A single histidine stood at one end of an otherwise largely aliphatic helical surface, offering both a ring to lean on and nitrogens for hydrogen bonding. The surface belonged to the target, an RNA polymerase sigma-70 domain-containing protein from Paenibacillus cremeus.

Target sequence: MNFNCKGSEQMISPNLAHPLSSKELNIMLQDVESNKTKLIEHSLRYVVWVASKYEKYEDIEDLIQIGCIGLIIALHNMEGIGFEQYYYHVKEYVRCEIERYIENKERQKTK

Starting minibinder, 64 residues: MSLSKRVLREGIDALEEILSSRDYERDKELIEEIRRELDEGDDDDESKERILAGLRAIFRALIA

Backbone model:
Amino acid sequence: MNFNCKGSEQMISPNLAHPLSSKELNIMLQDVESNKTKLIEHSLRYVVWVASKYEKYEDIEDLIQIGCIGLIIALHNMEGIGFEQYYYHVKEYVRCEIERYIENKERQKTK
Amino acid sequence: MSLSKRVLREGIDALEEILSSRDYERDKELIEEIRRELDEGDDDDESKERILAGLRAIFRALIA
């Protein structure tokens, strides 16, 4: 097999909770406000994965921190979002914040 | 509107809950400083940047 997905996921901090299954997500999305803390905790690995796609542009640690802010915003805009759309929804908010950050850093370089 | 003080405060509350389950005293002090900035800070870009810097530090601790 070309990929060792288990090994790749182990490169992320062992303190990070594993992503939610579709079943767990479906349950938690029935009451986002009550489950917001768990949704954050179990989405951090996904944020790391999304941020890694931008590592050639900026420092990965900064990208992850910025992406987590996007996660917070995503969780306050959950109207109409079911378990099937959750990760796409989170990804769009995470990417938006990261791309804004990259653009701002590029403007600062043109001084 | 996407990043209002209300959204930031609710995010901080959720993060404090995560950190409390881990009994992490250093992060408590940082959370209190962020809350003070939310409550007492000017409604300007510098205050918002200080709040965001604090949030980034909390996320760094959670992910490291």

Every structure here was computed, and every gain, loss or tie was an estimate rather than a measurement.

In the starting model, the binder's first helix ran past the target's histidine, H76, and on toward K36, T37 and E41. Its third helix covered a hydrophobic patch formed by the target's L44, C68, I69 and I72, with binder R56 reaching target D62 and Q65 at the rim.

The first variant, R60L, was predicted to bind far more weakly. The arginine, in the binder's third helix, had only grazed the target's E61 and Q65, yet with leucine no reliable complex emerged. Losing a positive charge near an acidic rim may have mattered, though such faint contacts hardly explained the size of the effect.

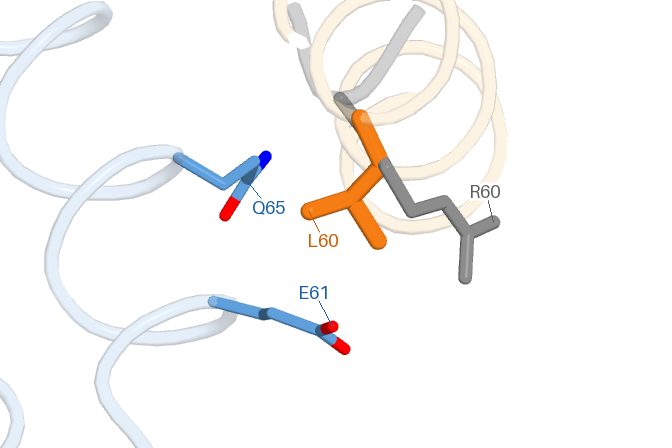
R60L beside target E61 and Q65, with the old side chain gray, the new one orange and target residues blue. The close-ups each come from a single predicted structure, whose polar contacts are dashed; the text goes by what most predictions agree on, which may be fewer bonds.

Together, I12L, A14S and Y24L were predicted to boost binding. Positions 12 and 24 made no lasting target contact before or after. In the first helix, A14 had brushed the target's T37 and I40, whereas serine rested on T37 and hydrogen-bonded to it. Binder L55 also gained contact with target I69. The small hydroxyl was a plausible contributor, although no edit was tested alone. All three entered the working design.

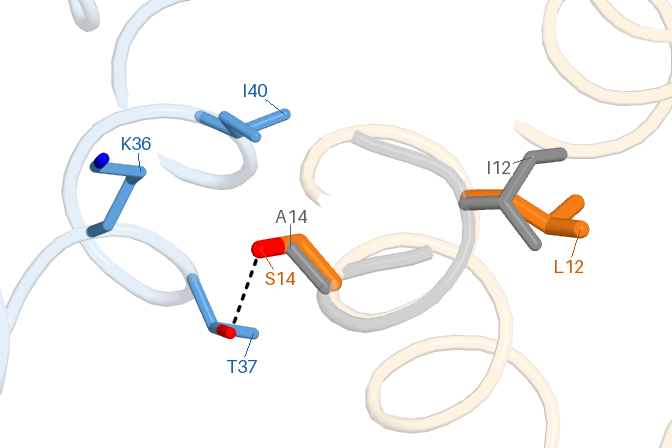
A14S and I12L, with target K36, T37 and I40.

A variant combining E10Q, S14Y and R22L underperformed badly in silico, and its placement was uncertain. All three first-helix residues had made polar contacts with the target: E10 with K36 and H76, S14 with T37, and R22 with E41. The edits removed the charges behind two salt bridges and put a bulky ring in place of serine, any of which could have been costly.

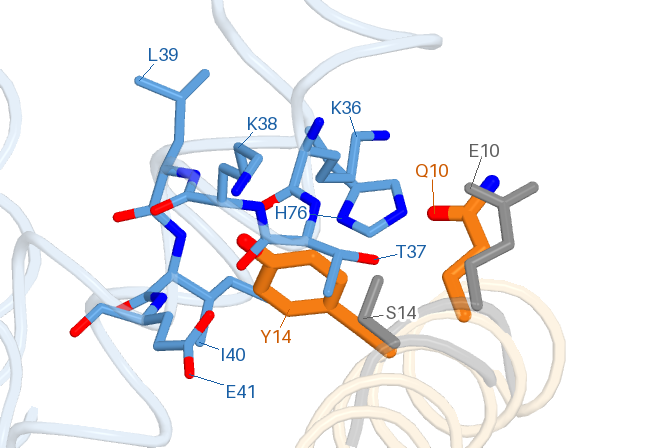
S14Y and E10Q laid onto the earlier design's pose, with target K36, T37, I40, E41 and H76 among the residues drawn.

Pairing S14V with F59Y brought a large predicted loss, with no dependable binding geometry. Valine lacked the hydroxyl that had bonded to target T37, while tyrosine added one to a third-helix ring that had nestled among target L44, C68, I69 and I72. Burying an unpartnered hydroxyl is generally unfavorable, but the two effects could not be separated.

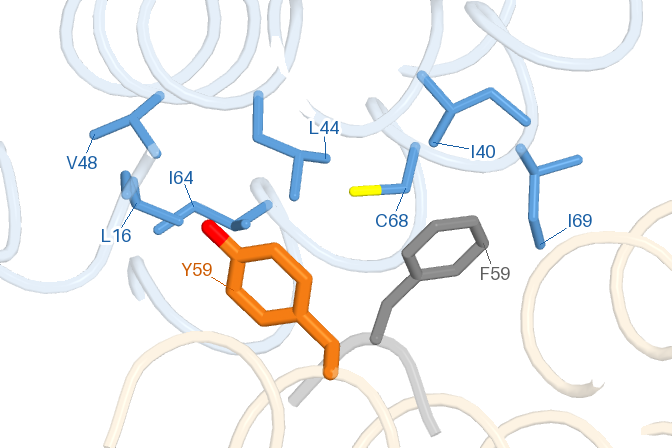
F59Y amid target residues including L44, C68 and I69.

D23G left predicted binding essentially unchanged. Neither residue at this binder loop position held on to the target, and contact with target L44 merely passed from binder F59 to I63. The aspartate stayed.

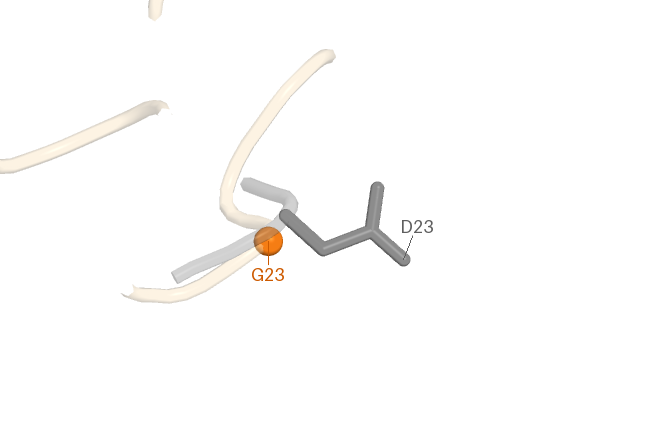
D23G, with no target residue near enough to draw.

The variant carrying M1S and L55I was expected to be a stronger binder. The N-terminal residue had no stable target contact in either form, and isoleucine at 55, in the third helix, lay against target I69 just as leucine had. Its different branching might have fitted better, but the contacts did not reveal the source of the gain. Both edits were kept.

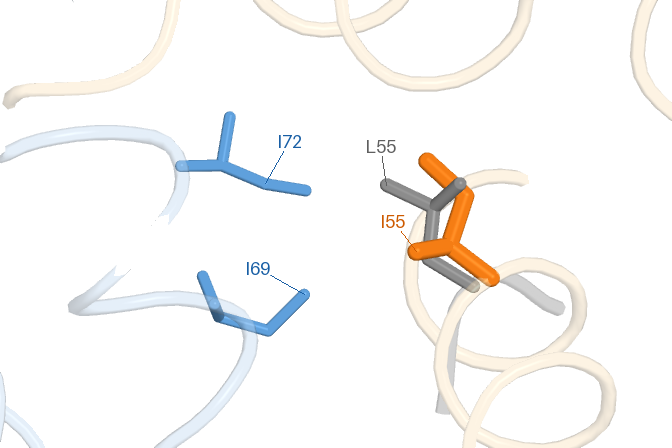
L55I next to target I69 and I72.

L3Y, E17I and F59M were jointly predicted to diminish binding sharply. Beforehand, L3 in the N-terminal loop had touched target I73, E17 had hydrogen-bonded to target T37, and F59 had filled the hydrophobic patch. Afterward, the binder could not be placed with confidence. Isoleucine's side chain cannot hydrogen-bond and methionine lacks a rigid, flat face, so several explanations remained open.

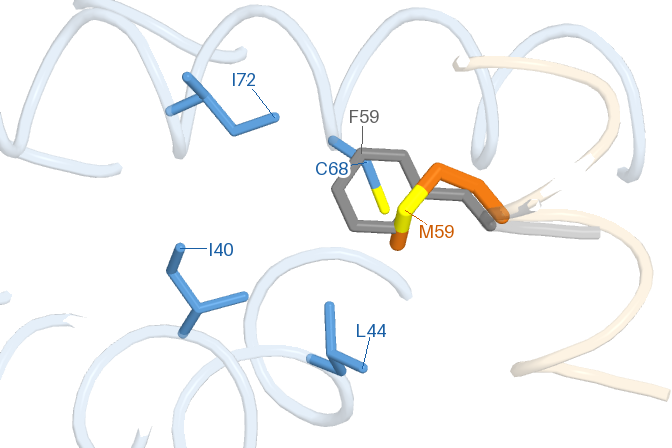
F59M with target I40, L44, C68 and I72.

On its own, I63K produced a steep predicted loss and left no trustworthy complex. The isoleucine, at the end of the third helix, had made only light contacts, but mostly with nonpolar target residues such as L16, L44, V48 and I64. Those surroundings probably offered a lysine charge little compensation for shedding water.

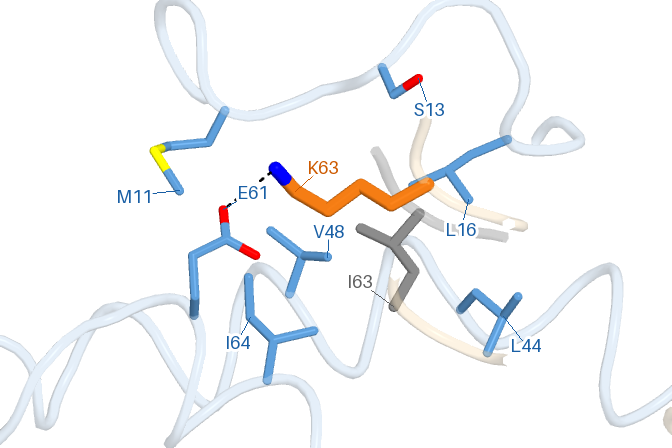
I63K among target residues including L16, L44, V48 and I64.

With L3V, E10D and E17R, the variant performed about as well as the working design in silico. Valine still met target I73. Aspartate preserved the salt bridge to target K36 and the hydrogen bond to H76, along with an unfavorable closeness to target E33. Arginine lost the hydrogen bond to T37 and scarcely reached it. The combination appeared tolerable but was not adopted.

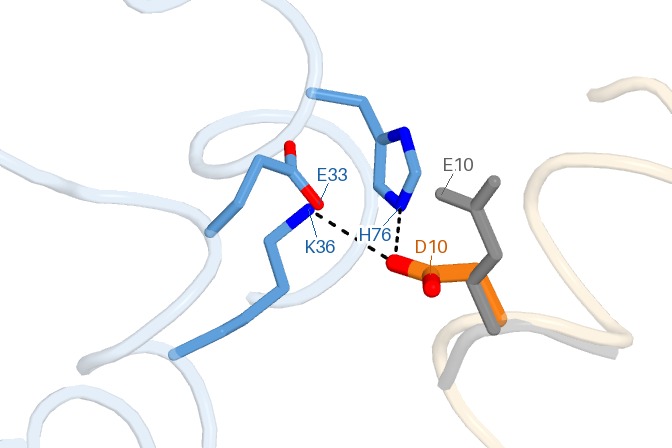
E10D with target E33, K36 and H76.

Next came V7P with R60E, a pair expected to make a much weaker binder. V7 had leaned on target H76 and R60 on target Q65, and the variant found no convincing pose. Proline could have disturbed the first helix, while glutamate brought negative charge toward the target's acidic rim.

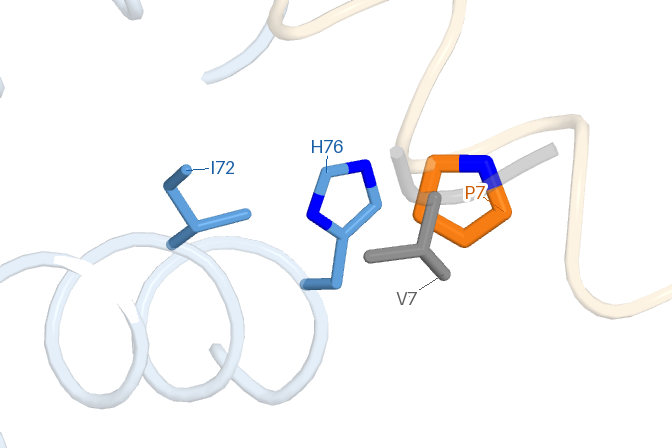
V7P laid onto the earlier design's pose, near target I72 and H76.

V7N and F59W together fell far short of the working design in silico, again without a credible arrangement. Asparagine made the contact with target H76 polar, and tryptophan needed more room than phenylalanine had occupied among target L44, C68 and I72. Every replacement of F59 had accompanied a large predicted loss, though always alongside other edits.

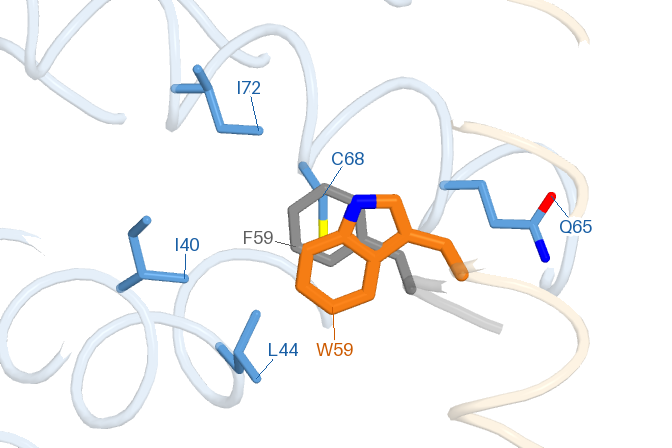
F59W facing target I40, L44, Q65, C68 and I72.

R6E was predicted to bind more tightly. The arginine, early in the first helix, had formed no persistent target contact, but glutamate settled against H76. Binder V7 additionally reached target I73, while binder I18 lost target I40. This suggested a small shift toward the histidine end of the site, with no new salt bridge involved. The edit joined the working design.

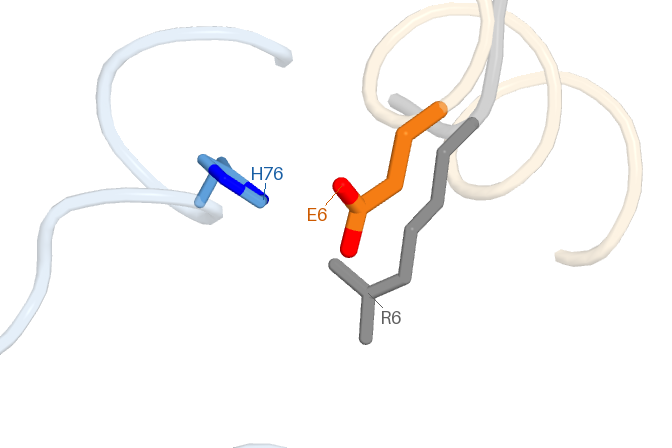
R6E beside target H76.

For S20D, the prediction was a tie. Neither serine nor aspartate at this first-helix position engaged the target steadily, so the added charge presumably met only solvent. Serine was retained.

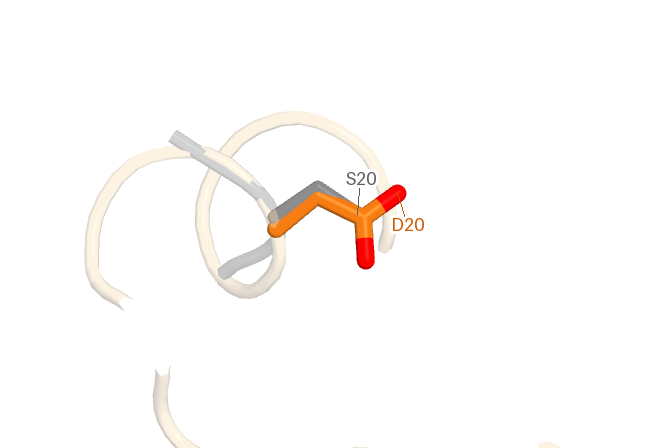
S20D, with no target residue within drawing range.

E16D likewise made no appreciable difference to predicted binding. It shortened a first-helix acid that had no regular partner on the target in either form, and it was not carried forward.

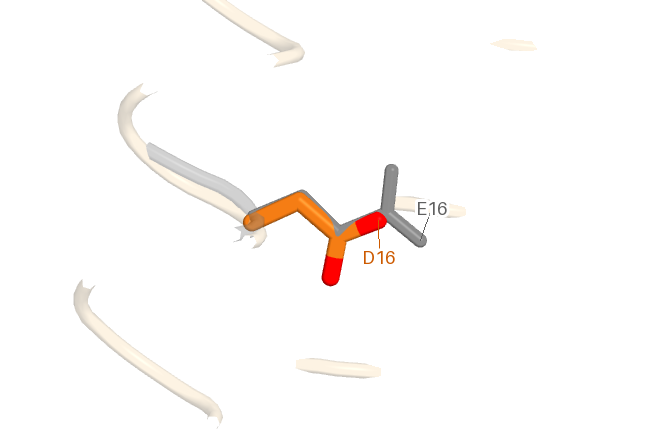
E16D, without any target residue close enough to show.

R60E, this time alone, gave a predicted loss. In the working design, R60 now formed a salt bridge with target E61 and lay along Q65. Glutamate gave up the bridge and barely met Q65, and the distant contacts of binder E6 with H76 and V7 with I73 also vanished. Taken with R60L, this implied that the positive charge was useful, although it did not explain why leucine had fared worse in the earlier background.

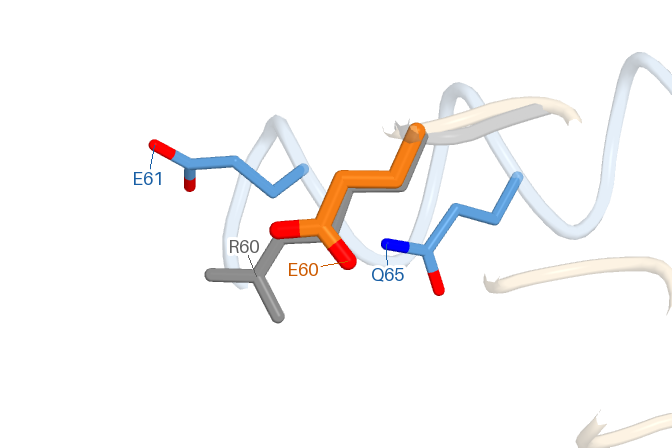
R60E opposite target E61 and Q65.

The V7E variant underperformed in silico. Valine had touched both I73 and H76 of the target, whereas glutamate stayed against H76, adding a hydrogen bond involving backbone, but left I73. Some packing appeared elsewhere, including binder L3 on target I72, yet binder E6 lost H76, E10 lost its hydrogen bond to H76, and I55 lost I69. A compact nonpolar residue seemed to suit this spot better, consistent with the asparagine and proline variants.

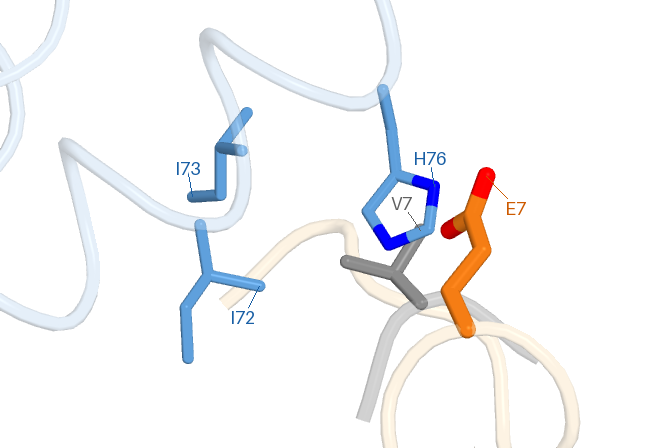
V7E with target I72, I73 and H76.

The best design overall was therefore the one reached with R6E, which also carried M1S, I12L, A14S, Y24L and L55I. It was predicted to bind far more tightly than the starting design, through a confidently modelled interface.

Final sequence: SSLSKEVLREGLDSLEEILSSRDLERDKELIEEIRRELDEGDDDDESKERILAGIRAIFRALIA

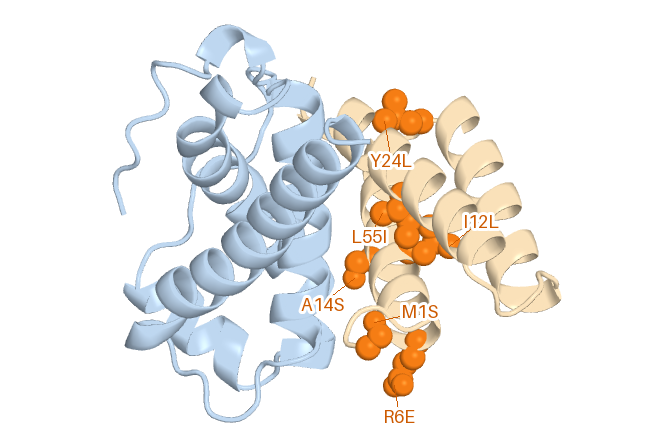
The final complex, with the target pale blue, the binder pale orange and side chains that differ from the start as orange spheres.

The predictions favored a binder with a nonpolar center and well-matched polar edges. In the third helix, that meant phenylalanine at 59 over target L44, C68 and I72, aliphatic residues at 52 and 55 on I69, and isoleucine at 63 against I64. Arginines at 56 and 60 answered the target's D62 and E61. Around target H76 and I73, the preferred arrangement was glutamate at 6, valine at 7 and an aliphatic residue at 3, with an acid at 10 linking H76 to K36. Farther along, serine at 14 and glutamate at 17 bonded to target T37, I18 lay against T37 and E41, and R22 paired with E41.

The clearest things to avoid, by these predictions, were lysine at binder position 63, glutamate at 7, and trading the arginine at 60 for leucine or glutamate. Replacing F59 or enlarging S14 also looked risky, though that evidence came only from combined edits. Positions 16, 20 and 23, away from the interface, were indifferent to the substitutions tried.